# Reshaping a minibinder against the ribonuclease VapC

The target is VapC from a Gemmatimonadota bacterium, a member of a ribonuclease family known from toxin–antitoxin systems. The site combines the target's N-terminal segment with neighbouring strands, loops and helix ends.

Target sequence: MTMVDEILFADTNVFLAATDRSRKHHAEARELLQAAGGGKAVLAVSGQIIREYLVVATRPVEVNGLGLAVEDALKNIDVFTRPPFLFCEESERVSRRLRDLVQTHRLTGKRVHDGNIVATMLAEGIDRLITENAGDFASFKEIEAIGLAFMRL

Starting binder, 93 residues: MKELIEELKELYDEGIENVLEFLNEFIKILEKYKKKYDPLEKKAVNIVIKKTKFVIKKGLSLKKARIYAKIFIQALEYFAEHGDLPLNFDDDQ

Here is the predicted structure of the unmutated complex.
């Protein structure tokens, strides 16, 4: 593992893009995961990301899932949750930060899930997020969201 | 190796604000436990000590140093479970 300045929290769609060859940014996502596995960057992940990944990865293709067998999806998350990937816990501290973000940003519905990603990042001291959809996080001034298309390693 | 991991987590949770003080205490704990470990365990701890010293040498901020310290703790947890450090953990550029 190499000590580098790039420490990024990875959104669920990064792992989905790396898994699904048909995704627009599949190649970029694969390159990022390989760099993280080789220690050229630190990628952080949480239990939320794992749960969201498992839901979509095992969902049938006809309803916008990846259609993976459970065994294959579990094998993939084993890779994402081991060093050199950083696993971020869903602690009481994360929950308190989420409540503050909900109040500050007036988060409703599914946007609370995005808020919880930001809360997890803040609890861990990570201020950079890598995602397919950086625009979805534009309102969270506490962090910098980086699109997969603009990633440089 | 569970006692080492627990003590490192306690150090992490103390919230020491000086990066050098934090990382030197981290190394001190590693050195303390290493003395009583078998050769395979000693090898794993020595790799973590080497990586921690490299963090000191790079002069990283406290925030980044704490992130690396957490990764090092998680690598020792991996070793405790599997008998090996994660693939490429000892690789240097």
């Amino acid at each position: 593992m190499t000590m580098v300045d790039e420490i990024l929290f990875a959104d669920t769609n990064v792992f989905l893009a790396a898994t699904d060859r048909s995704r627009k940014h599949h190649a970029e996502a694969r390159e990022l995961l390989q760099a993280a596995g080789g220690g050229k960057a630190v990628l952080a992940v949480s239990g939320q990301i794992i749960r969201e990944y498992l839901v979509v990865a095992t969902r049938p293709v006809e309803v916008n899932g990846l259609g993976l067998a459970v065994e294959d999806a579990l094998k993939n998350i084993d890779v994402f949750t081991r060093p050199p990937f950083l696993f971020c816990e869903e602690s009481e501290r994360v929950s308190r930060r989420l409540r503050d973000l909900v109040q500050t940003h007036r988060l409703t519905g599914k946007r609370v899930h995005d808020g919880n990603i930001v809360a997890t990042m803040l609890a861990e001291g990570i201020d950079r997020l890598i995602t397919e959809n950086a625009g979805d996080f534009a309102s969270f001034k506490e962090i910098e969201a980086i699109g997969l298309a603009f990633m440089r390693l | 190796m569970k006692e080492l991991i627990e003590e490192l987590k306690e150090l992490y949770d103390e919230g020491i604000e000086n990066v050098l003080e934090f990382l030197n205490e981290f190394i001190k704990i590693l050195e303390k436990y290493k003395k009583k470990y078998d050769p395979l365990e000693k090898k794993a701890v020595n790799i973590v000590i080497k990586k921690t010293k490299f963090v000191i040498k790079k002069g990283l901020s406290l925030k980044k140093a704490r992130i690396y310290a957490k990764i090092f703790i998680q690598a020792l947890e991996y070793f405790a479970e599997h008998g090996d450090l994660p693939l490429n953990f000892d690789d240097d550029q």

All structures here are computed, and the effect of each substitution is inferred from the modelled interface rather than measured.

At the outset, the binder's helix 4 lies across a largely nonpolar surface formed by target I7, V42, P83 and L86, with target D5 and E124 supplying negative charge. Binder helix 3 meets target M1 and M3, and the binder's C-terminal loop reaches target M1, T2 and P83. Each mutant is made from, and compared with, the best design so far, called the reference.

## 1. I67L and N88P

The I67L and N88P mutant is predicted to bind about as well as the starting design. In helix 4, I67 touches target I7, and leucine extends that contact to target L86, E124 and I126. In the C-terminal loop, N88 only grazes target M1 and G37, whereas proline settles against target G38, G39 and P84. The broader contact brings no net gain, and the starting design remains the reference.

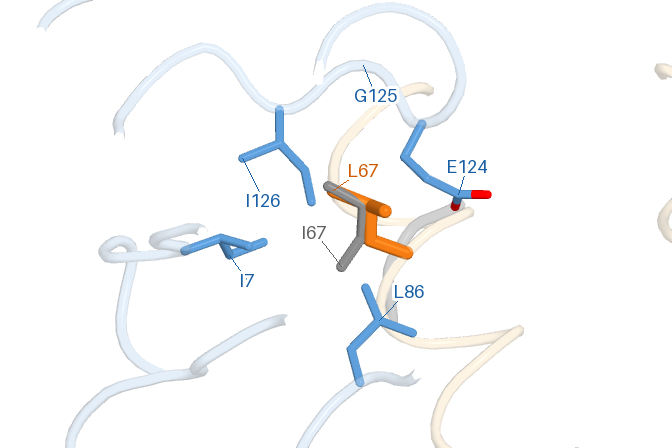
Binder substitution I67L near target I7, L86, E124 and I126, with the old side chain in gray, the new one in orange and target residues in blue. Only one of the repeated predictions is pictured each time, with dashes for its possible hydrogen bonds; the text goes by what most predictions agree on, which may be fewer bonds.

## 2. A75F and Y78F

Together, A75F and Y78F are predicted to be tolerated, leaving the reference unchanged. Both sit in helix 4. A75 fits against target P83, which the much larger phenylalanine only brushes. Y78 rests on target R82, and phenylalanine keeps that contact while adding target P83. The tyrosine hydroxyl seems dispensable in this pairing.

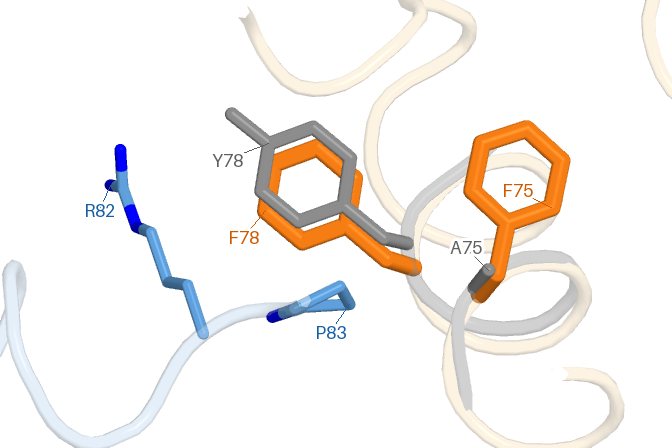
Binder substitutions A75F and Y78F beside target R82 and P83.

## 3. L40D

L40D leaves predicted affinity essentially unchanged and is not kept. Neither leucine nor aspartate at this helix 3 position makes lasting contact with the target, which probably explains why exchanging a hydrophobic group for a charge matters so little.

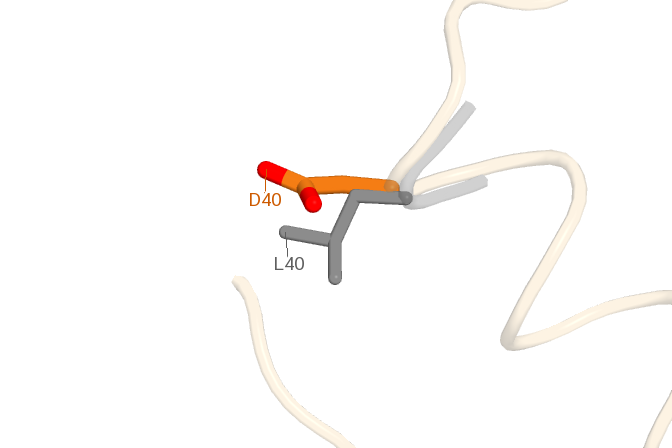
Binder substitution L40D, with no target residue close enough to draw.

## 4. I67L

On its own, I67L is predicted to impair binding and is discarded. Isoleucine lies against target I7, but with leucine the binder has no reliable placement, so there are no new contacts to interpret. The same substitution is tolerated alongside N88P in mutant 1, suggesting that the proline offsets a cost here. Even an exchange between isomers can depend on its background.

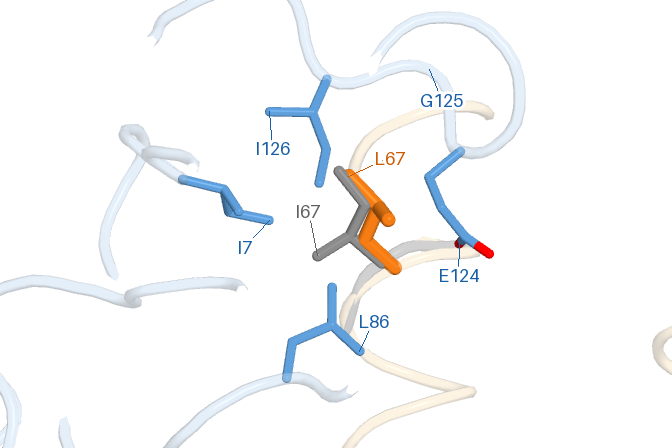
Binder substitution I67L among target I7, L86, E124 and I126.

## 5. D91L and Q93L

Combining D91L and Q93L has little effect on predicted binding, and the reference stays. In the binder's tail, D91 forms a backbone-to-backbone hydrogen bond with target M1, and Q93 touches target T2. L91 merely skims target G38, while L93 finds no steady partner. The original tail contacts appear to contribute little, as might be expected of a flexible chain end.

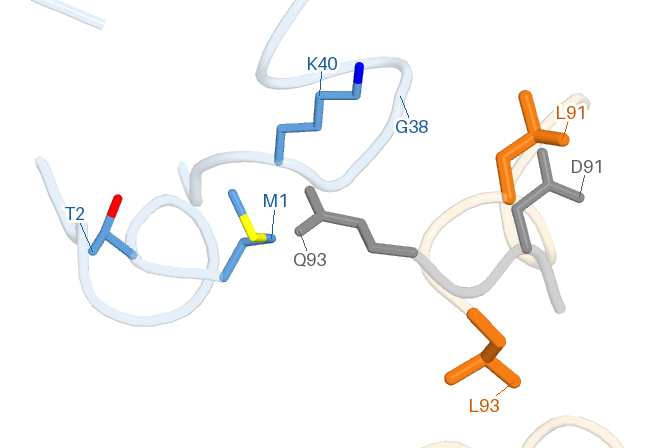
Binder substitutions D91L and Q93L near target M1, T2, G38 and K40.

## 6. N88M

N88M gives a poorer predicted binder and is set aside. Asparagine makes only glancing contact with target M1 and G37, yet methionine leaves the modelled binding position uncertain. Since the compact proline is accommodated in mutant 1, a long side chain may suit this spot beside the target's glycines poorly, although the contacts cannot confirm that.

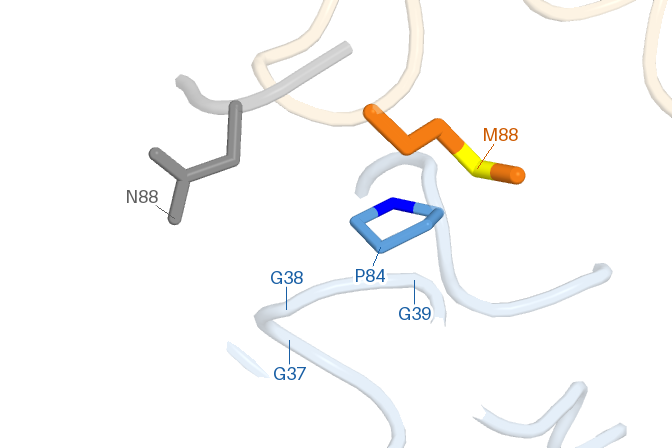
Binder substitution N88M beside target G37, G38, G39 and P84.

## 7. L87P and N88A

The pair L87P and N88A is predicted to improve binding and becomes the reference. Binder L87 has no steady target contact, whereas proline leans against target R82. A88 stays in light contact with target G37, and binder Q74 gains contact with target P83. Proline restricts the backbone and may hold the loop in a useful shape, while alanine needs little room. Neither is tested alone, so the credit belongs to the pair.

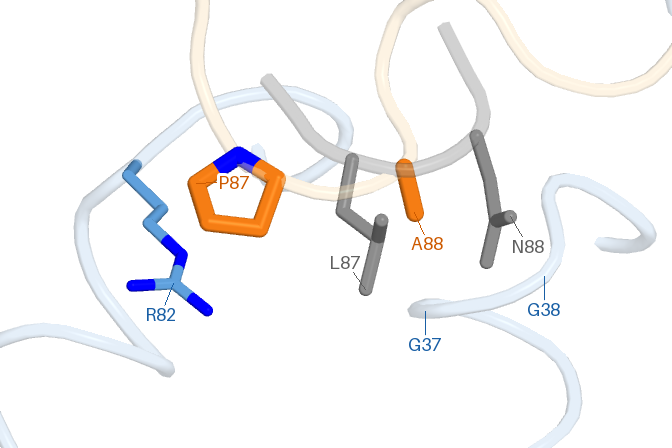
Binder substitutions L87P and N88A near target G37, G38 and R82.

## 8. Q74L

With Q74L, predicted affinity decreases sharply, and glutamine is retained. Q74 projects from helix 4, touching target P83 and hydrogen bonding to the backbone of target F87. The leucine mutant yields no dependable arrangement of the complex. Leucine is similar in size but has no polar group, so the likely problem is that the target backbone loses its bonding partner.

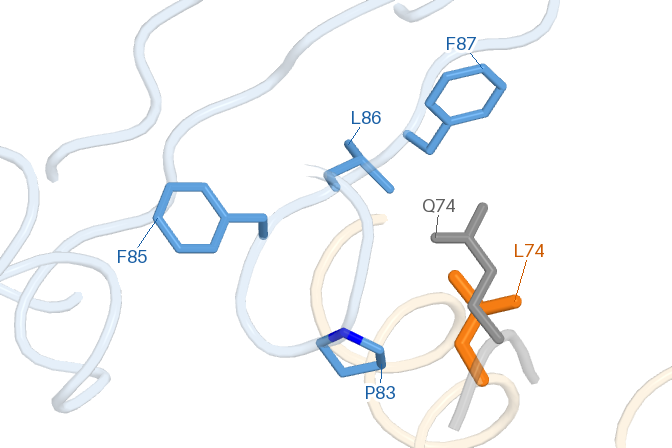
Binder substitution Q74L next to target P83, F85, L86 and F87.

## 9. D91E

D91E is predicted to be neutral and is not carried forward. In the current reference, D91 only brushes target M1, and the longer glutamate makes no persistent contact. As in mutant 5, this tail position seems to have little at stake.

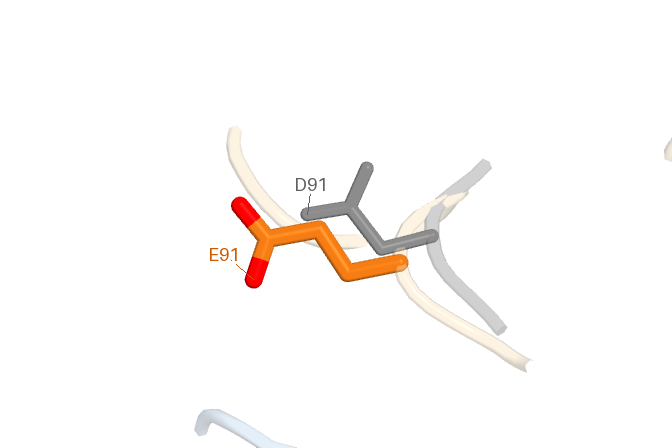
Binder substitution D91E, with no target residue near enough to show.

## 10. K51L

K51L is predicted to be advantageous and joins L87P and N88A in the new reference. In helix 3, K51 by now barely reaches target M3, while leucine fits against it. A hydrophobic side chain plausibly suits the methionine better than a charged one.

Other contacts shift too. Binder F72 gains contact with target M1, and binder A88 meets target P84 and forms a backbone hydrogen bond with target M1, while binder Q74 loses contact with target P83. Some of the benefit may come from this wider adjustment.

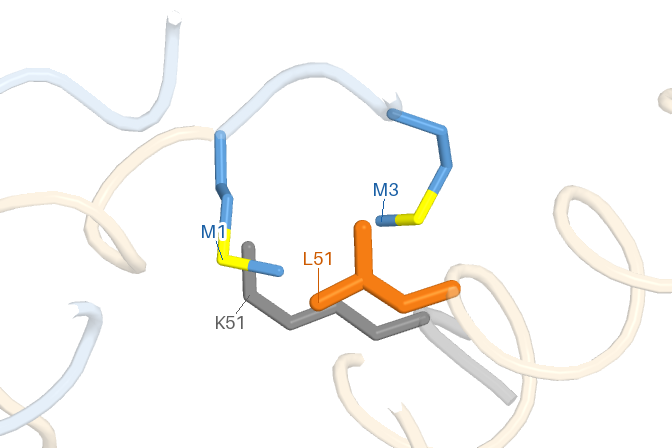
Binder substitution K51L beside target M1 and M3.

## 11. K64E

The charge reversal K64E is predicted to be tolerated, without displacing the reference. In helix 4, K64 forms a salt bridge with target D5, hydrogen bonds to its backbone and touches target I7. Glutamate keeps only the I7 contact, and the backbone bond between binder A88 and target M1 also disappears. The charge pair therefore looks dispensable, perhaps because water competes for it.

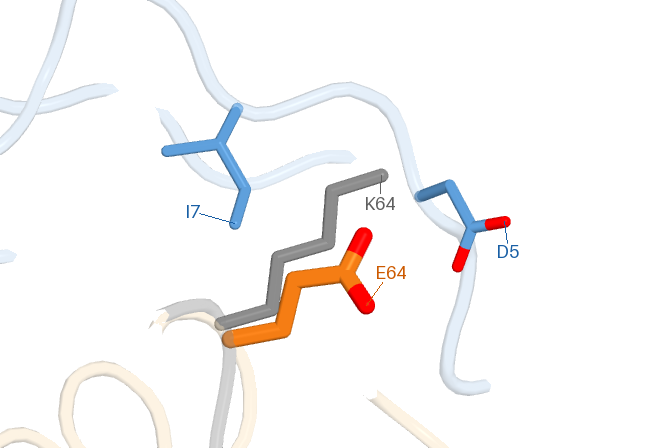
Binder substitution K64E near target D5 and I7.

## 12. Q74V and A75I

Q74V with A75I is predicted to be severely damaging, and both are dropped. In the reference, Q74 bonds to the backbone of target F87 and A75 sits against target P83. The mutant cannot be placed with confidence. Valine cannot supply the hydrogen bond, echoing mutant 8, but the substitutions are not separated. Both also introduce β-branched residues, which are less favorable in a helix.

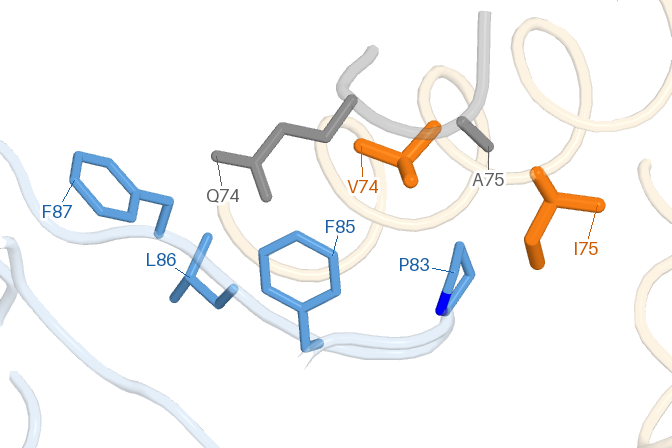
Binder substitutions Q74V and A75I by target P83, F85, L86 and F87.

## 13. K35P

Predicted binding hardly changes with K35P, so the reference stands. This helix 2 position has no stable target contact with either residue. Proline can disrupt a helix, however, and a neutral interface prediction says little about the binder's own stability.

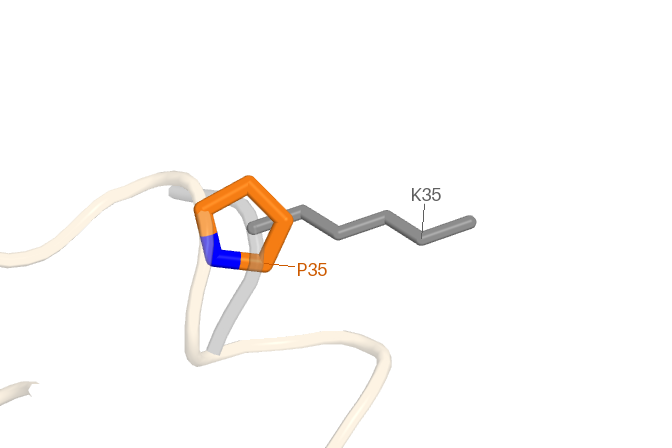
Binder substitution K35P, with no target residue within drawing range.

## 14. E25N

E25N is expected neither to help nor to hurt, and is not adopted. Glutamate and asparagine both stay clear of the target at this helix 2 position, so removing the charge has no evident consequence for the interface.

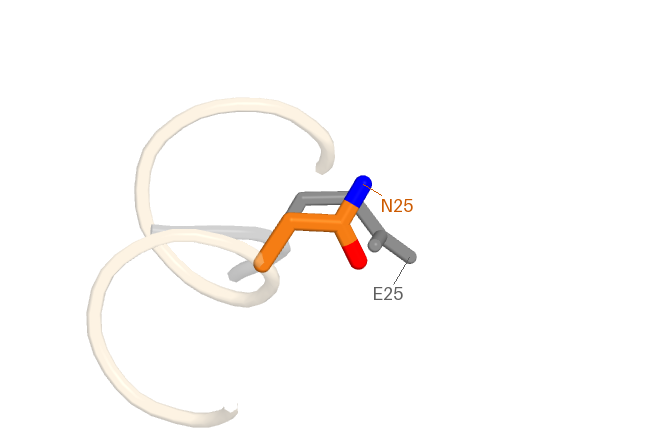
Binder substitution E25N, with no target residue close enough to appear.

## 15. Y68L

Y68L is predicted to be tolerated, though tyrosine stays in the reference. From helix 4, Y68 contacts target M1, M3 and V42 and hydrogen bonds to the backbone of target V4. Leucine only grazes target V42. Binder L51 and V55 also lose target M3, and binder F72 loses target M1. The contacts do not explain why such losses cost so little.

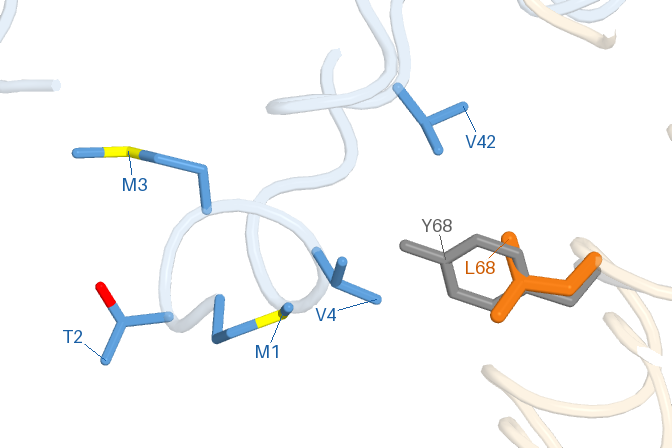
Binder substitution Y68L among target M1, T2, M3, V4 and V42.

## 16. Q74W

Q74W is predicted to impair binding greatly and is rejected. Tryptophan spreads over target T81, R82, P83 and F87 but lacks glutamine's hydrogen bond to the target F87 backbone. Binder I67 gains contact with target L86, and binder A88 with target G38. Meanwhile, binder K70 loses close contact with target E124, binder I71 with target L86, and binder P87 with target R82.

The bulky ring appears to shift the interface. What leucine, valine and tryptophan share is the absence of glutamine's amide, making the missing hydrogen bond the simplest common explanation.

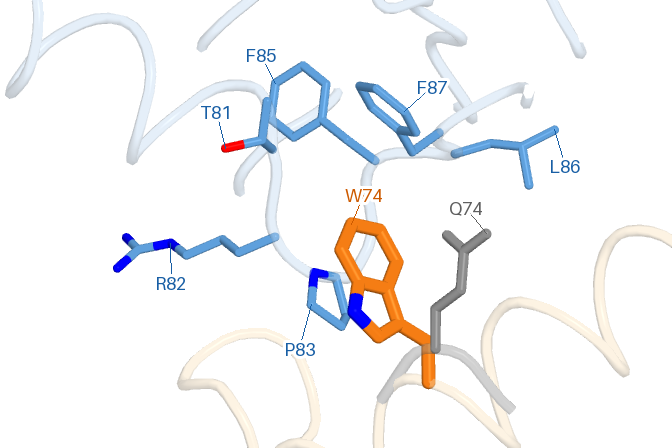
Binder substitution Q74W against target T81, R82, P83, L86 and F87.

## 17. F54Q

Predicted affinity increases with F54Q, and this mutant becomes the reference. Both phenylalanine and glutamine contact target M3 from helix 3. Binder A88 gains contact with target G38 but loses its backbone bond to target M1, and binder I71 loses contact with target V42. These changes offer no clear reason for the gain. Glutamine may suit a partly exposed position, touching the methionine with its methylene groups while its amide faces water.

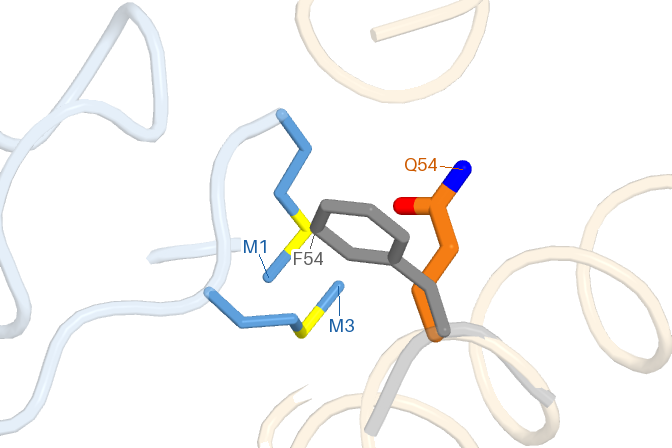
Binder substitution F54Q beside target M1 and M3.

## 18. Y68L

Made in the reference carrying Q54, Y68L is expected to hurt binding and is not kept. Tyrosine's contacts with target M1, M3 and V42 and its bond to the target V4 backbone give way to a simple contact with V4. Binder I71 regains target V42, but binder L51 loses target M3, and binder K64 loses its contact and salt bridge with target D5.

The only background difference from mutant 15 is F54Q. One interpretation is that either aromatic ring, F54 or Y68, can cover the region around target M3, but losing both is costly.

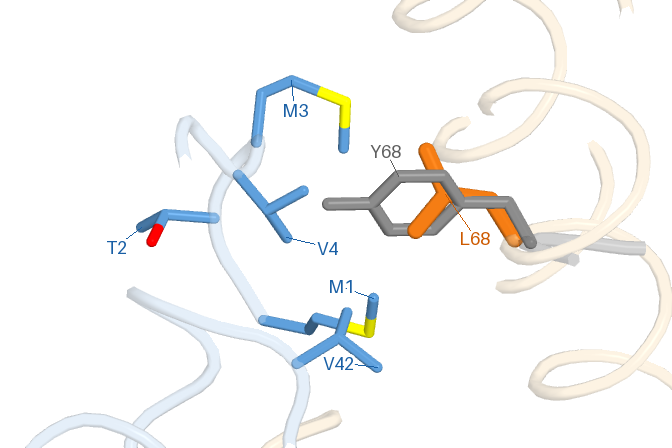
Binder substitution Y68L near target M1, T2, M3, V4 and V42.

## The resulting design

The best design is mutant 17, carrying K51L, F54Q, L87P and N88A. It is a far better predicted binder than the starting design, and its interface is modelled with confidence.

Final sequence: MKELIEELKELYDEGIENVLEFLNEFIKILEKYKKKYDPLEKKAVNIVIKLTKQVIKKGLSLKKARIYAKIFIQALEYFAEHGDLPPAFDDDQ

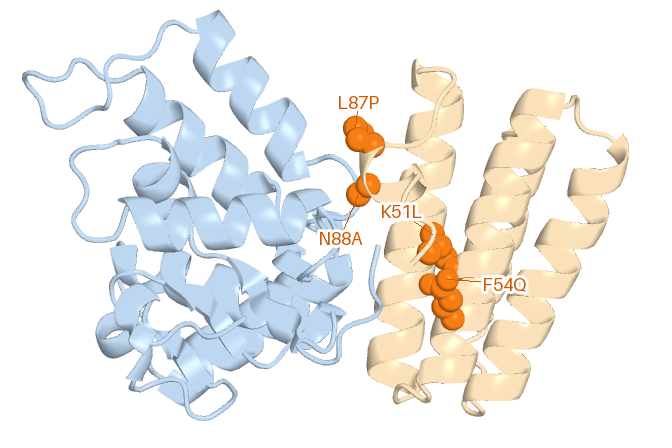
The final complex, with the target in pale blue, the binder in pale orange and the side chains that differ from the start as orange spheres.

## What the predictions favor against VapC

The clearest preference is for glutamine at binder position 74, hydrogen bonded to the backbone of target F87. Every mutant that replaces it with a hydrophobic residue has much lower predicted affinity, even when contact broadens.

Around target M1 and M3, the predictions favor leucine at binder position 51 and glutamine at 54, with tyrosine kept at 68 once F54 is gone. Binder V55, K58, F72 and F89 complete this cluster, though their roles are untested. Along helix 4, isoleucine is the safer choice at 67, against target I7. Binder I71 covers target P84 and L86, and binder K70 pairs with target E124, both also untested. Binder A75 and Y78 meet the target R82–P83 loop and gain nothing from a joint change to phenylalanine.

In the binder's C-terminal loop, the favored combination is proline at 87, against target R82, and a small alanine at 88, against target G38 and P84. Methionine at 88 is best avoided. The charge at binder position 64, the tail positions 91 and 93, and the noncontacting positions 25, 35 and 40 have little influence in the mutants tried. Because tolerance can depend on the rest of the sequence, a neutral substitution needs rechecking whenever the reference changes.